The target was an anti-sigma factor antagonist from Acidobacteriota.

Target sequence: MLVEFENQGDVCVLRLHGRFATGRDSSYLRAKTDELKSSGSCKVLADFSQVDYIDSTGIGFLIAIYTSILRNPRGRFVLANLNRRVREVLELTRLANVMPIYPSVESAFEALRETQASKQAS

Starting antibody Fv, with heavy (HC) and light (LC) chains each numbered sequentially: VH: EVKLEESGGGLVQAGGSMKLSCVASGFTFRNHLMNWVRQSPEKGLEWVAEILSKQLGYATHYAESVKGRFSISRDDSRSTVYLQMNNLRAEDTGIYYCTRNEIIGGKLNIYWGQGTSVTVSS VL: DIVLTQSPASLAVSPGQRATISCRPSESLSSDGRSLINWFQQKPGQPPKLLIYAASRLASGVPARFTGSGSGTDFSLNIHPMEEDDIAMYFCQQISRYPLTFGGGTKLEIK

All structures and binding effects described here were computed, not measured.

## Step 1: LC Ser35Asp and Tyr98Ala

LC Ser35 had no lasting target contact, while LC Tyr98, in CDR-L3, lay against target Arg94 and hydrogen-bonded to it. The binder with both replacements was predicted to underperform the starting design by a wide margin.

No reliable pose emerged. Losing the tyrosine's contacts may have mattered, but the added acid could also have been responsible.

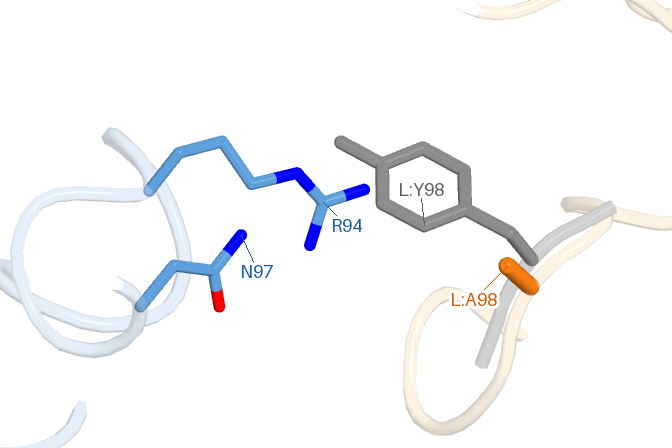
LC Tyr98Ala overlaid on the earlier pose near target Arg94 and Asn97, with the old side chain gray, the new one orange and target residues blue. Here and below, any dashes link polar atoms that lie close in one sampled model; the discussion ignores those that don't recur across predictions.

## Step 2: HC Gln55Glu and Asn109Lys

HC Gln55, in CDR-H2, rested on target Ile63 and Thr67; HC Asn109, in CDR-H3, made no consistent contact. Of the starting design and this variant, the better predicted binder was the variant, so both replacements were kept.

The glutamate touched the same residues as before, and the lysine found no steady partner on the target. The contacts did not explain the gain.

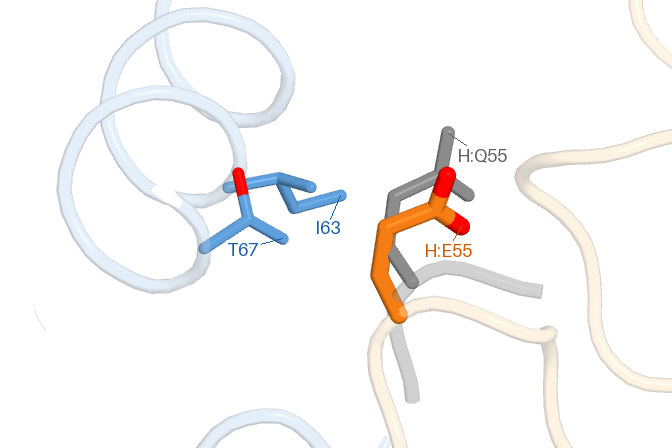
HC Gln55Glu beside target Ile63 and Thr67.

## Step 3: LC Asp32Trp and Leu36Tyr

In CDR-L1, LC Asp32 grazed target Arg87 and Glu91, and LC Leu36 grazed target Glu91 and Leu92. With both replaced, binding was expected to weaken sharply against the best design so far.

The variant could not be placed with confidence and was dropped. One or both larger rings may have disturbed the loop's fit.

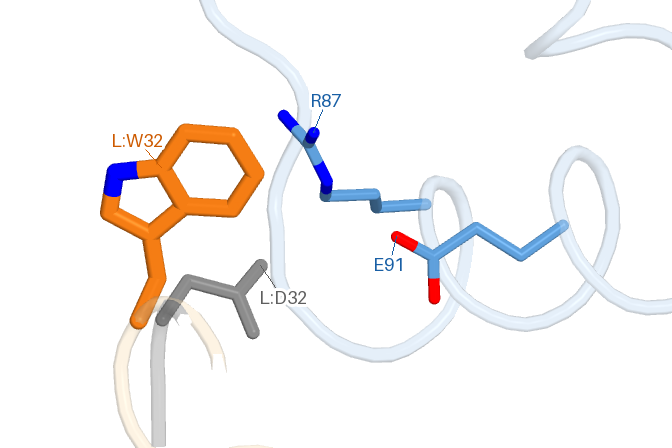
LC Asp32Trp overlaid on the earlier pose, with target Arg87 and Glu91.

## Step 4: LC Leu36Asn

LC Leu36, in light contact with target Glu91 and Leu92, became a polar residue of similar size. This binder was predicted to underperform the best design so far, and leucine stayed.

The asparagine brushed only target Glu91. LC Arg57 gained packing on target Glu88, but backbone hydrogen bonds were lost from HC Gly105 and Gly106 to target Tyr53, and from LC Ile95 to target Arg94. The nonpolar leucine probably helped seat the interface despite its faint contacts.

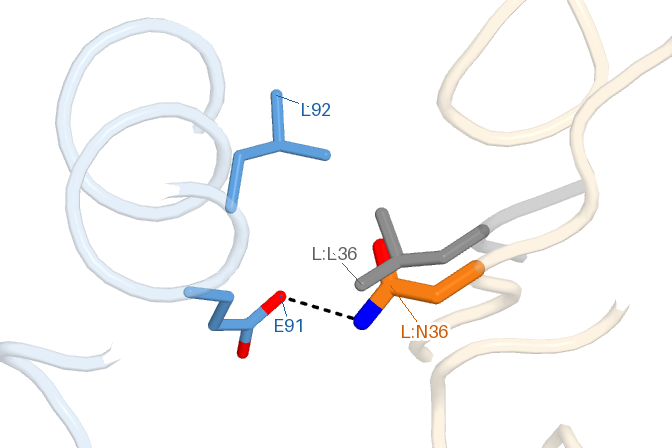
LC Leu36Asn near target Glu91 and Leu92.

## Step 5: LC Ala54Arg and Tyr98Glu

LC Ala54, in CDR-L2, just reached target Glu88, and LC Tyr98 hydrogen-bonded to target Arg94. Between this variant and the best design so far, the predictions strongly favored the latter.

Each new charge looked complementary to a nearby target residue, yet no dependable pose resulted. Salt bridges need suitable spacing as well as opposite charges, which these side chains may have lacked.

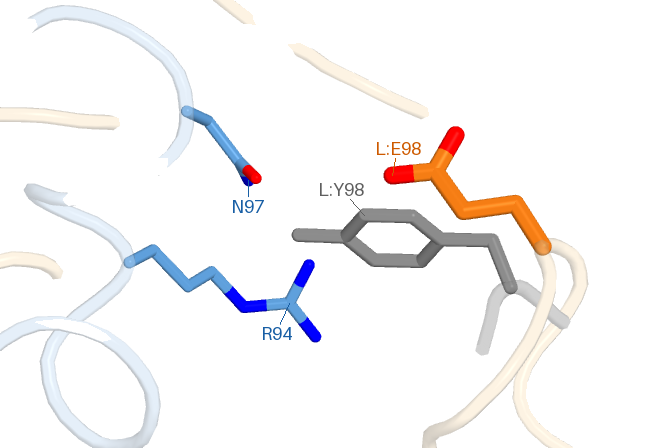
LC Tyr98Glu with target Arg94 and Asn97.

## Step 6: HC Glu55Met and Gly106Arg

HC Glu55 lay against target Ile63 and Thr67, and the backbone of HC Gly106, in CDR-H3, hydrogen-bonded to target Tyr53. When both were replaced, modelled binding fell far below that of the best design so far.

The methionine packed against target Ile63 and Tyr66. The arginine touched and hydrogen-bonded to target Tyr53 but came close to target Arg19, and HC Gly105 lost its bond to target Tyr53. Charge repulsion, a disturbed loop or loss of the glutamate may have outweighed new contacts from LC Arg34 and Leu36 to target Glu91.

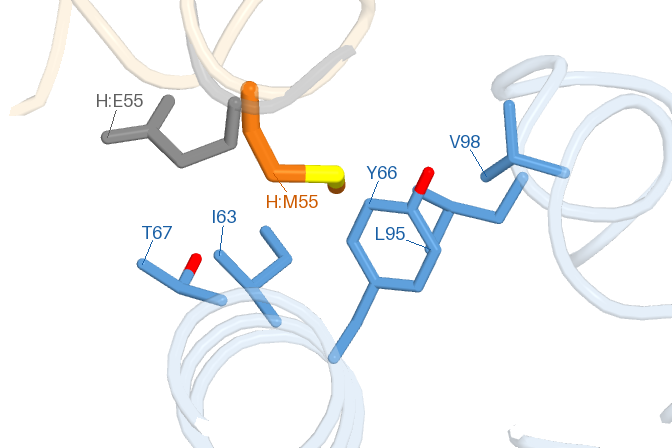
HC Glu55Met among target Ile63, Tyr66, Thr67, Leu95 and Val98.

## Step 7: LC Leu36Tyr and Tyr98His

LC Leu36 skimmed target Glu91 and Leu92, while LC Tyr98 bonded to target Arg94. The binder with this pair was predicted to trail the best design so far badly.

It gave no trustworthy pose. LC Leu36Tyr had now featured in two large losses, suggesting that a ring fitted poorly there, although neither step isolated it.

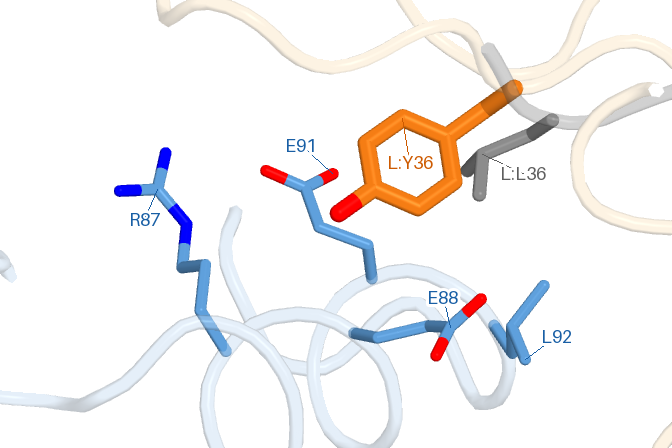
LC Leu36Tyr near target Arg87, Glu88, Glu91 and Leu92.

## Step 8: HC Leu52Ile and Ile103Phe

HC Leu52, in CDR-H2, leaned on target Arg94, and HC Ile103, in CDR-H3, nestled among target Asp55, Ile59, Val89 and Thr93. Of the two, the variant and the best design so far, the stronger computed binder remained the latter.

Both new residues kept those contacts, and the phenylalanine added target Leu92. Elsewhere, gains at target Tyr66 and Glu91 came with losses at target Tyr53, Thr93 and Val98. The larger ring or the altered branching may have shifted the binder, so extra local contact did not mean a better overall fit.

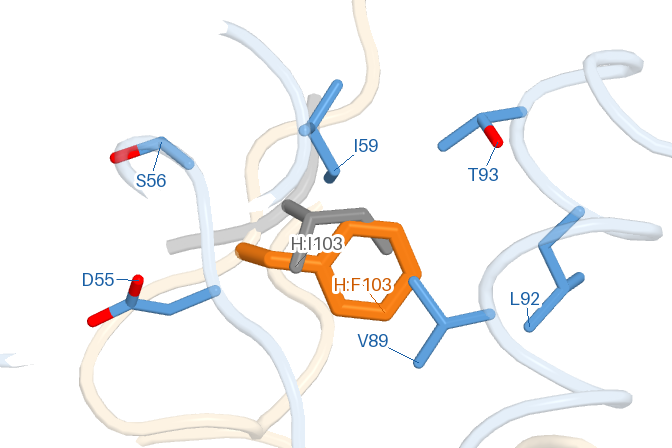
HC Ile103Phe among target Asp55, Ile59, Val89, Leu92 and Thr93.

## Step 9: LC Ile95Thr and Tyr98Arg

Both original CDR-L3 residues hydrogen-bonded to target Arg94, LC Ile95 through its backbone. With these replacements, binding was expected to be much weaker than in the best design so far.

The pose was too uncertain to read. An arginine may have repelled target Arg94, or the smaller, more polar threonine may have supported the loop less well.

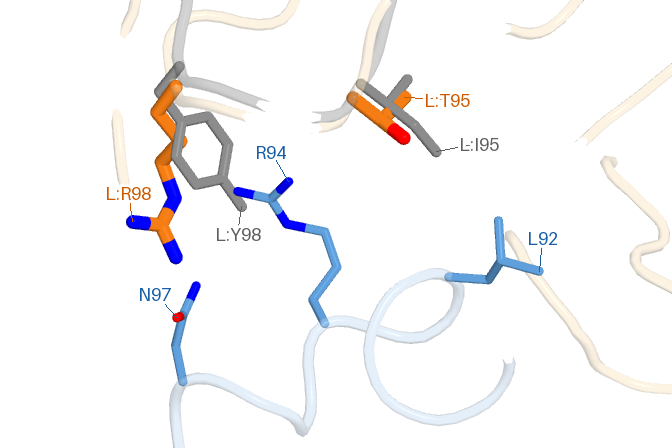
LC Tyr98Arg and Ile95Thr with target Leu92, Arg94 and Asn97.

## Step 10: HC Leu56Arg and LC Tyr98Phe

HC Leu56, in CDR-H2, sat against target Leu95 and Val98, and LC Tyr98 held its hydrogen bond to target Arg94. The resulting binder was predicted to fall far short of the best design so far.

No convincing complex formed in the model. Putting a charge on a hydrophobic patch and removing the tyrosine's hydroxyl were both plausible costs, but they could not be separated.

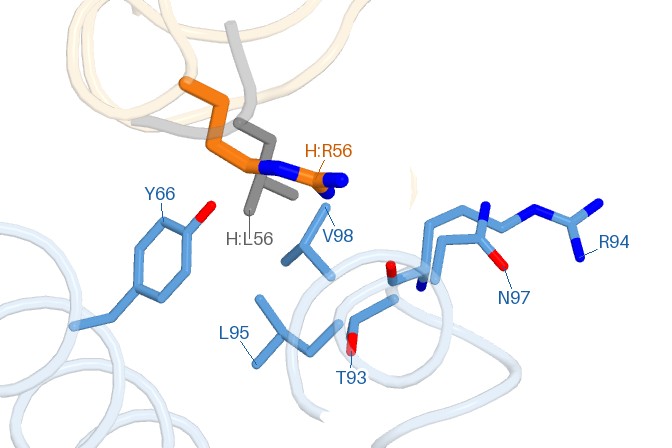
HC Leu56Arg overlaid on the earlier pose, near target Tyr66, Arg94, Leu95 and Val98.

## Step 11: HC Asn101Leu and LC Tyr98Ile

HC Asn101, in CDR-H3, made glancing contact with target Leu92, and LC Tyr98 bonded to target Arg94. Of this variant and the best design so far, neither was clearly the better predicted binder, so the replacements were not kept.

The leucine packed against target Leu92, while the isoleucine scarcely reached target Arg94. Both HC glycine bonds to target Tyr53 disappeared, but HC Ile103 gained a backbone bond to target Ser56, and packing appeared at target Tyr66 and Arg85. These gains may have offset the losses; in this pairing, at least, LC Tyr98 was replaceable.

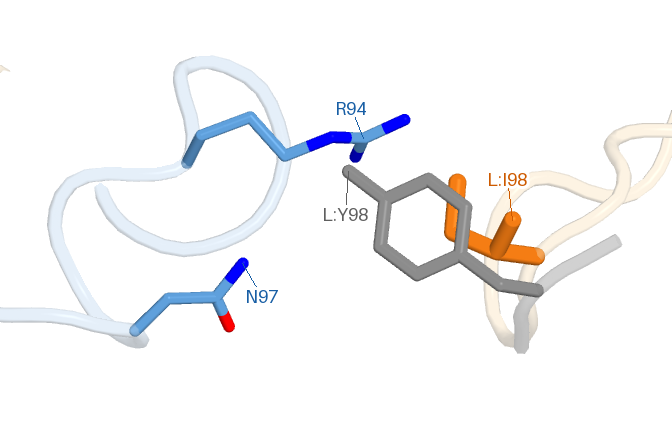
LC Tyr98Ile beside target Arg94 and Asn97.

## Step 12: HC Arg30Phe

HC Arg30, in CDR-H1, had no stable contact with the target. When it became phenylalanine, predicted binding strengthened over the best design so far, and the replacement was carried forward.

The ring settled on target Gly60, and LC Leu36 gained packing against target Glu91. A helical glycine, lacking a side chain, leaves a shallow exposed surface that the flat ring probably covered well.

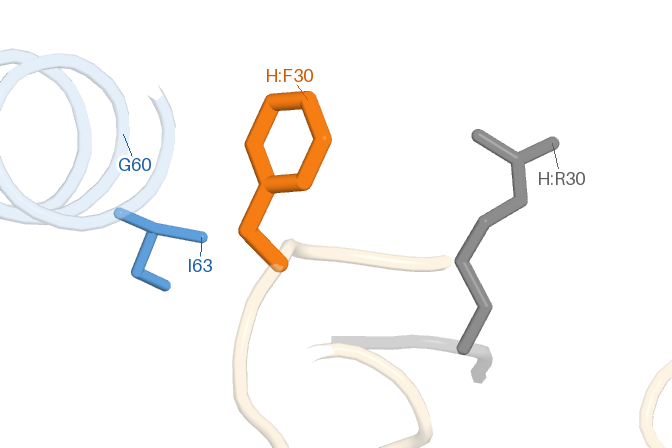
HC Arg30Phe with target Gly60 and Ile63, the old binder overlaid on the new pose.

## Step 13: HC Ile103Lys and Gly106Ser

HC Ile103 now contacted target Ile59, Val89, Leu92 and Thr93, and the HC Gly106 backbone bonded to target Tyr53. The binder with both replacements was predicted to underperform the best design so far severely.

No reliable pose was found. Burying lysine among largely nonpolar residues was a likely penalty, and serine may also have restricted the loop's backbone.

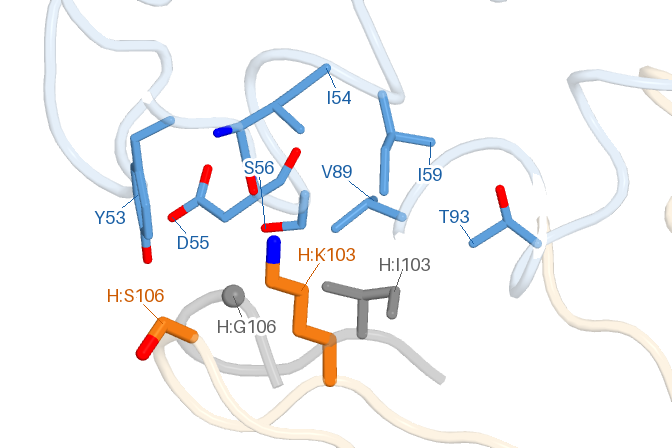
HC Ile103Lys and Gly106Ser overlaid on the earlier pose, near target Tyr53, Asp55, Ile59, Val89 and Thr93.

## Step 14: LC Ser31Asp and Asp32Tyr

In CDR-L1, LC Ser31 had no regular target partner and LC Asp32 only brushed target Arg87. Between the best design so far and this variant, the better predicted binder was the variant, and both replacements were kept.

The tyrosine hydrogen-bonded to the backbone of target Leu82 and packed along target Asn83 and Arg84, while LC Asp31 made no steady contact. HC Phe30 reached target Ile63, LC Arg34 packed against target Arg87, and LC Arg57 no longer sat near the like-charged target Arg84. The tyrosine's reach offered a plausible explanation, though the new aspartate could have helped indirectly.

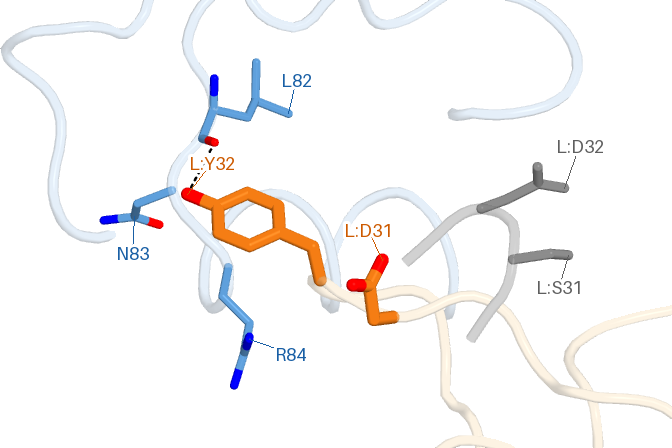
LC Asp32Tyr and Ser31Asp with target Leu82, Asn83 and Arg84, the old binder overlaid on the new pose.

## The resulting design and its lessons

The overall best design carried HC Arg30Phe, Gln55Glu and Asn109Lys with LC Ser31Asp and Asp32Tyr. It was predicted to bind far better than the start, with moderate confidence in its modelled interface.

Final sequence: VH: EVKLEESGGGLVQAGGSMKLSCVASGFTFFNHLMNWVRQSPEKGLEWVAEILSKELGYATHYAESVKGRFSISRDDSRSTVYLQMNNLRAEDTGIYYCTRNEIIGGKLKIYWGQGTSVTVSS VL: DIVLTQSPASLAVSPGQRATISCRPSESLSDYGRSLINWFQQKPGQPPKLLIYAASRLASGVPARFTGSGSGTDFSLNIHPMEEDDIAMYFCQQISRYPLTFGGGTKLEIK

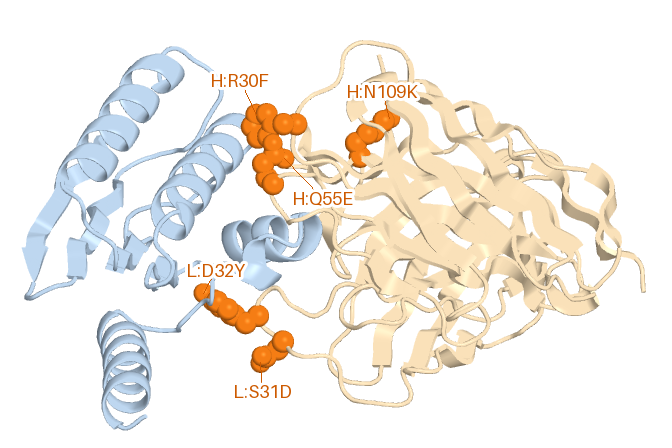
The final complex, with the target pale blue, the binder pale orange and side chains that differ from the start as orange spheres.

The predictions favored preserving a hydrophobic center: HC Ile103 against target Ile59, Val89, Leu92 and Thr93; HC Leu56 against target Leu95 and Val98; and HC Leu108, LC Leu36 and LC Tyr53 around target Leu92. Polar contacts framed it. Target Arg94 formed a salt bridge with HC Glu50 and hydrogen bonds with LC Tyr98 and the LC Ile95 backbone. Target Glu88 and Glu91 paired with LC Arg57 and Arg34, and target Tyr53 with the backbones of HC Gly105 and Gly106.

Predicted gains came at positions that had been contributing little contact, notably with phenylalanine at HC 30 and tyrosine at LC 32, the latter alongside LC Asp31. HC Glu55 with Lys109 was also favored, for unclear reasons.

The predictions disfavored asparagine at LC 36 and, on the evidence of paired replacements only, larger rings at LC 36 or HC 103, positive charges at HC 56 or 103, and side chains at HC 106. Tyrosine remained the safest choice at LC 98, where only isoleucine, together with HC Leu101, held predicted binding level.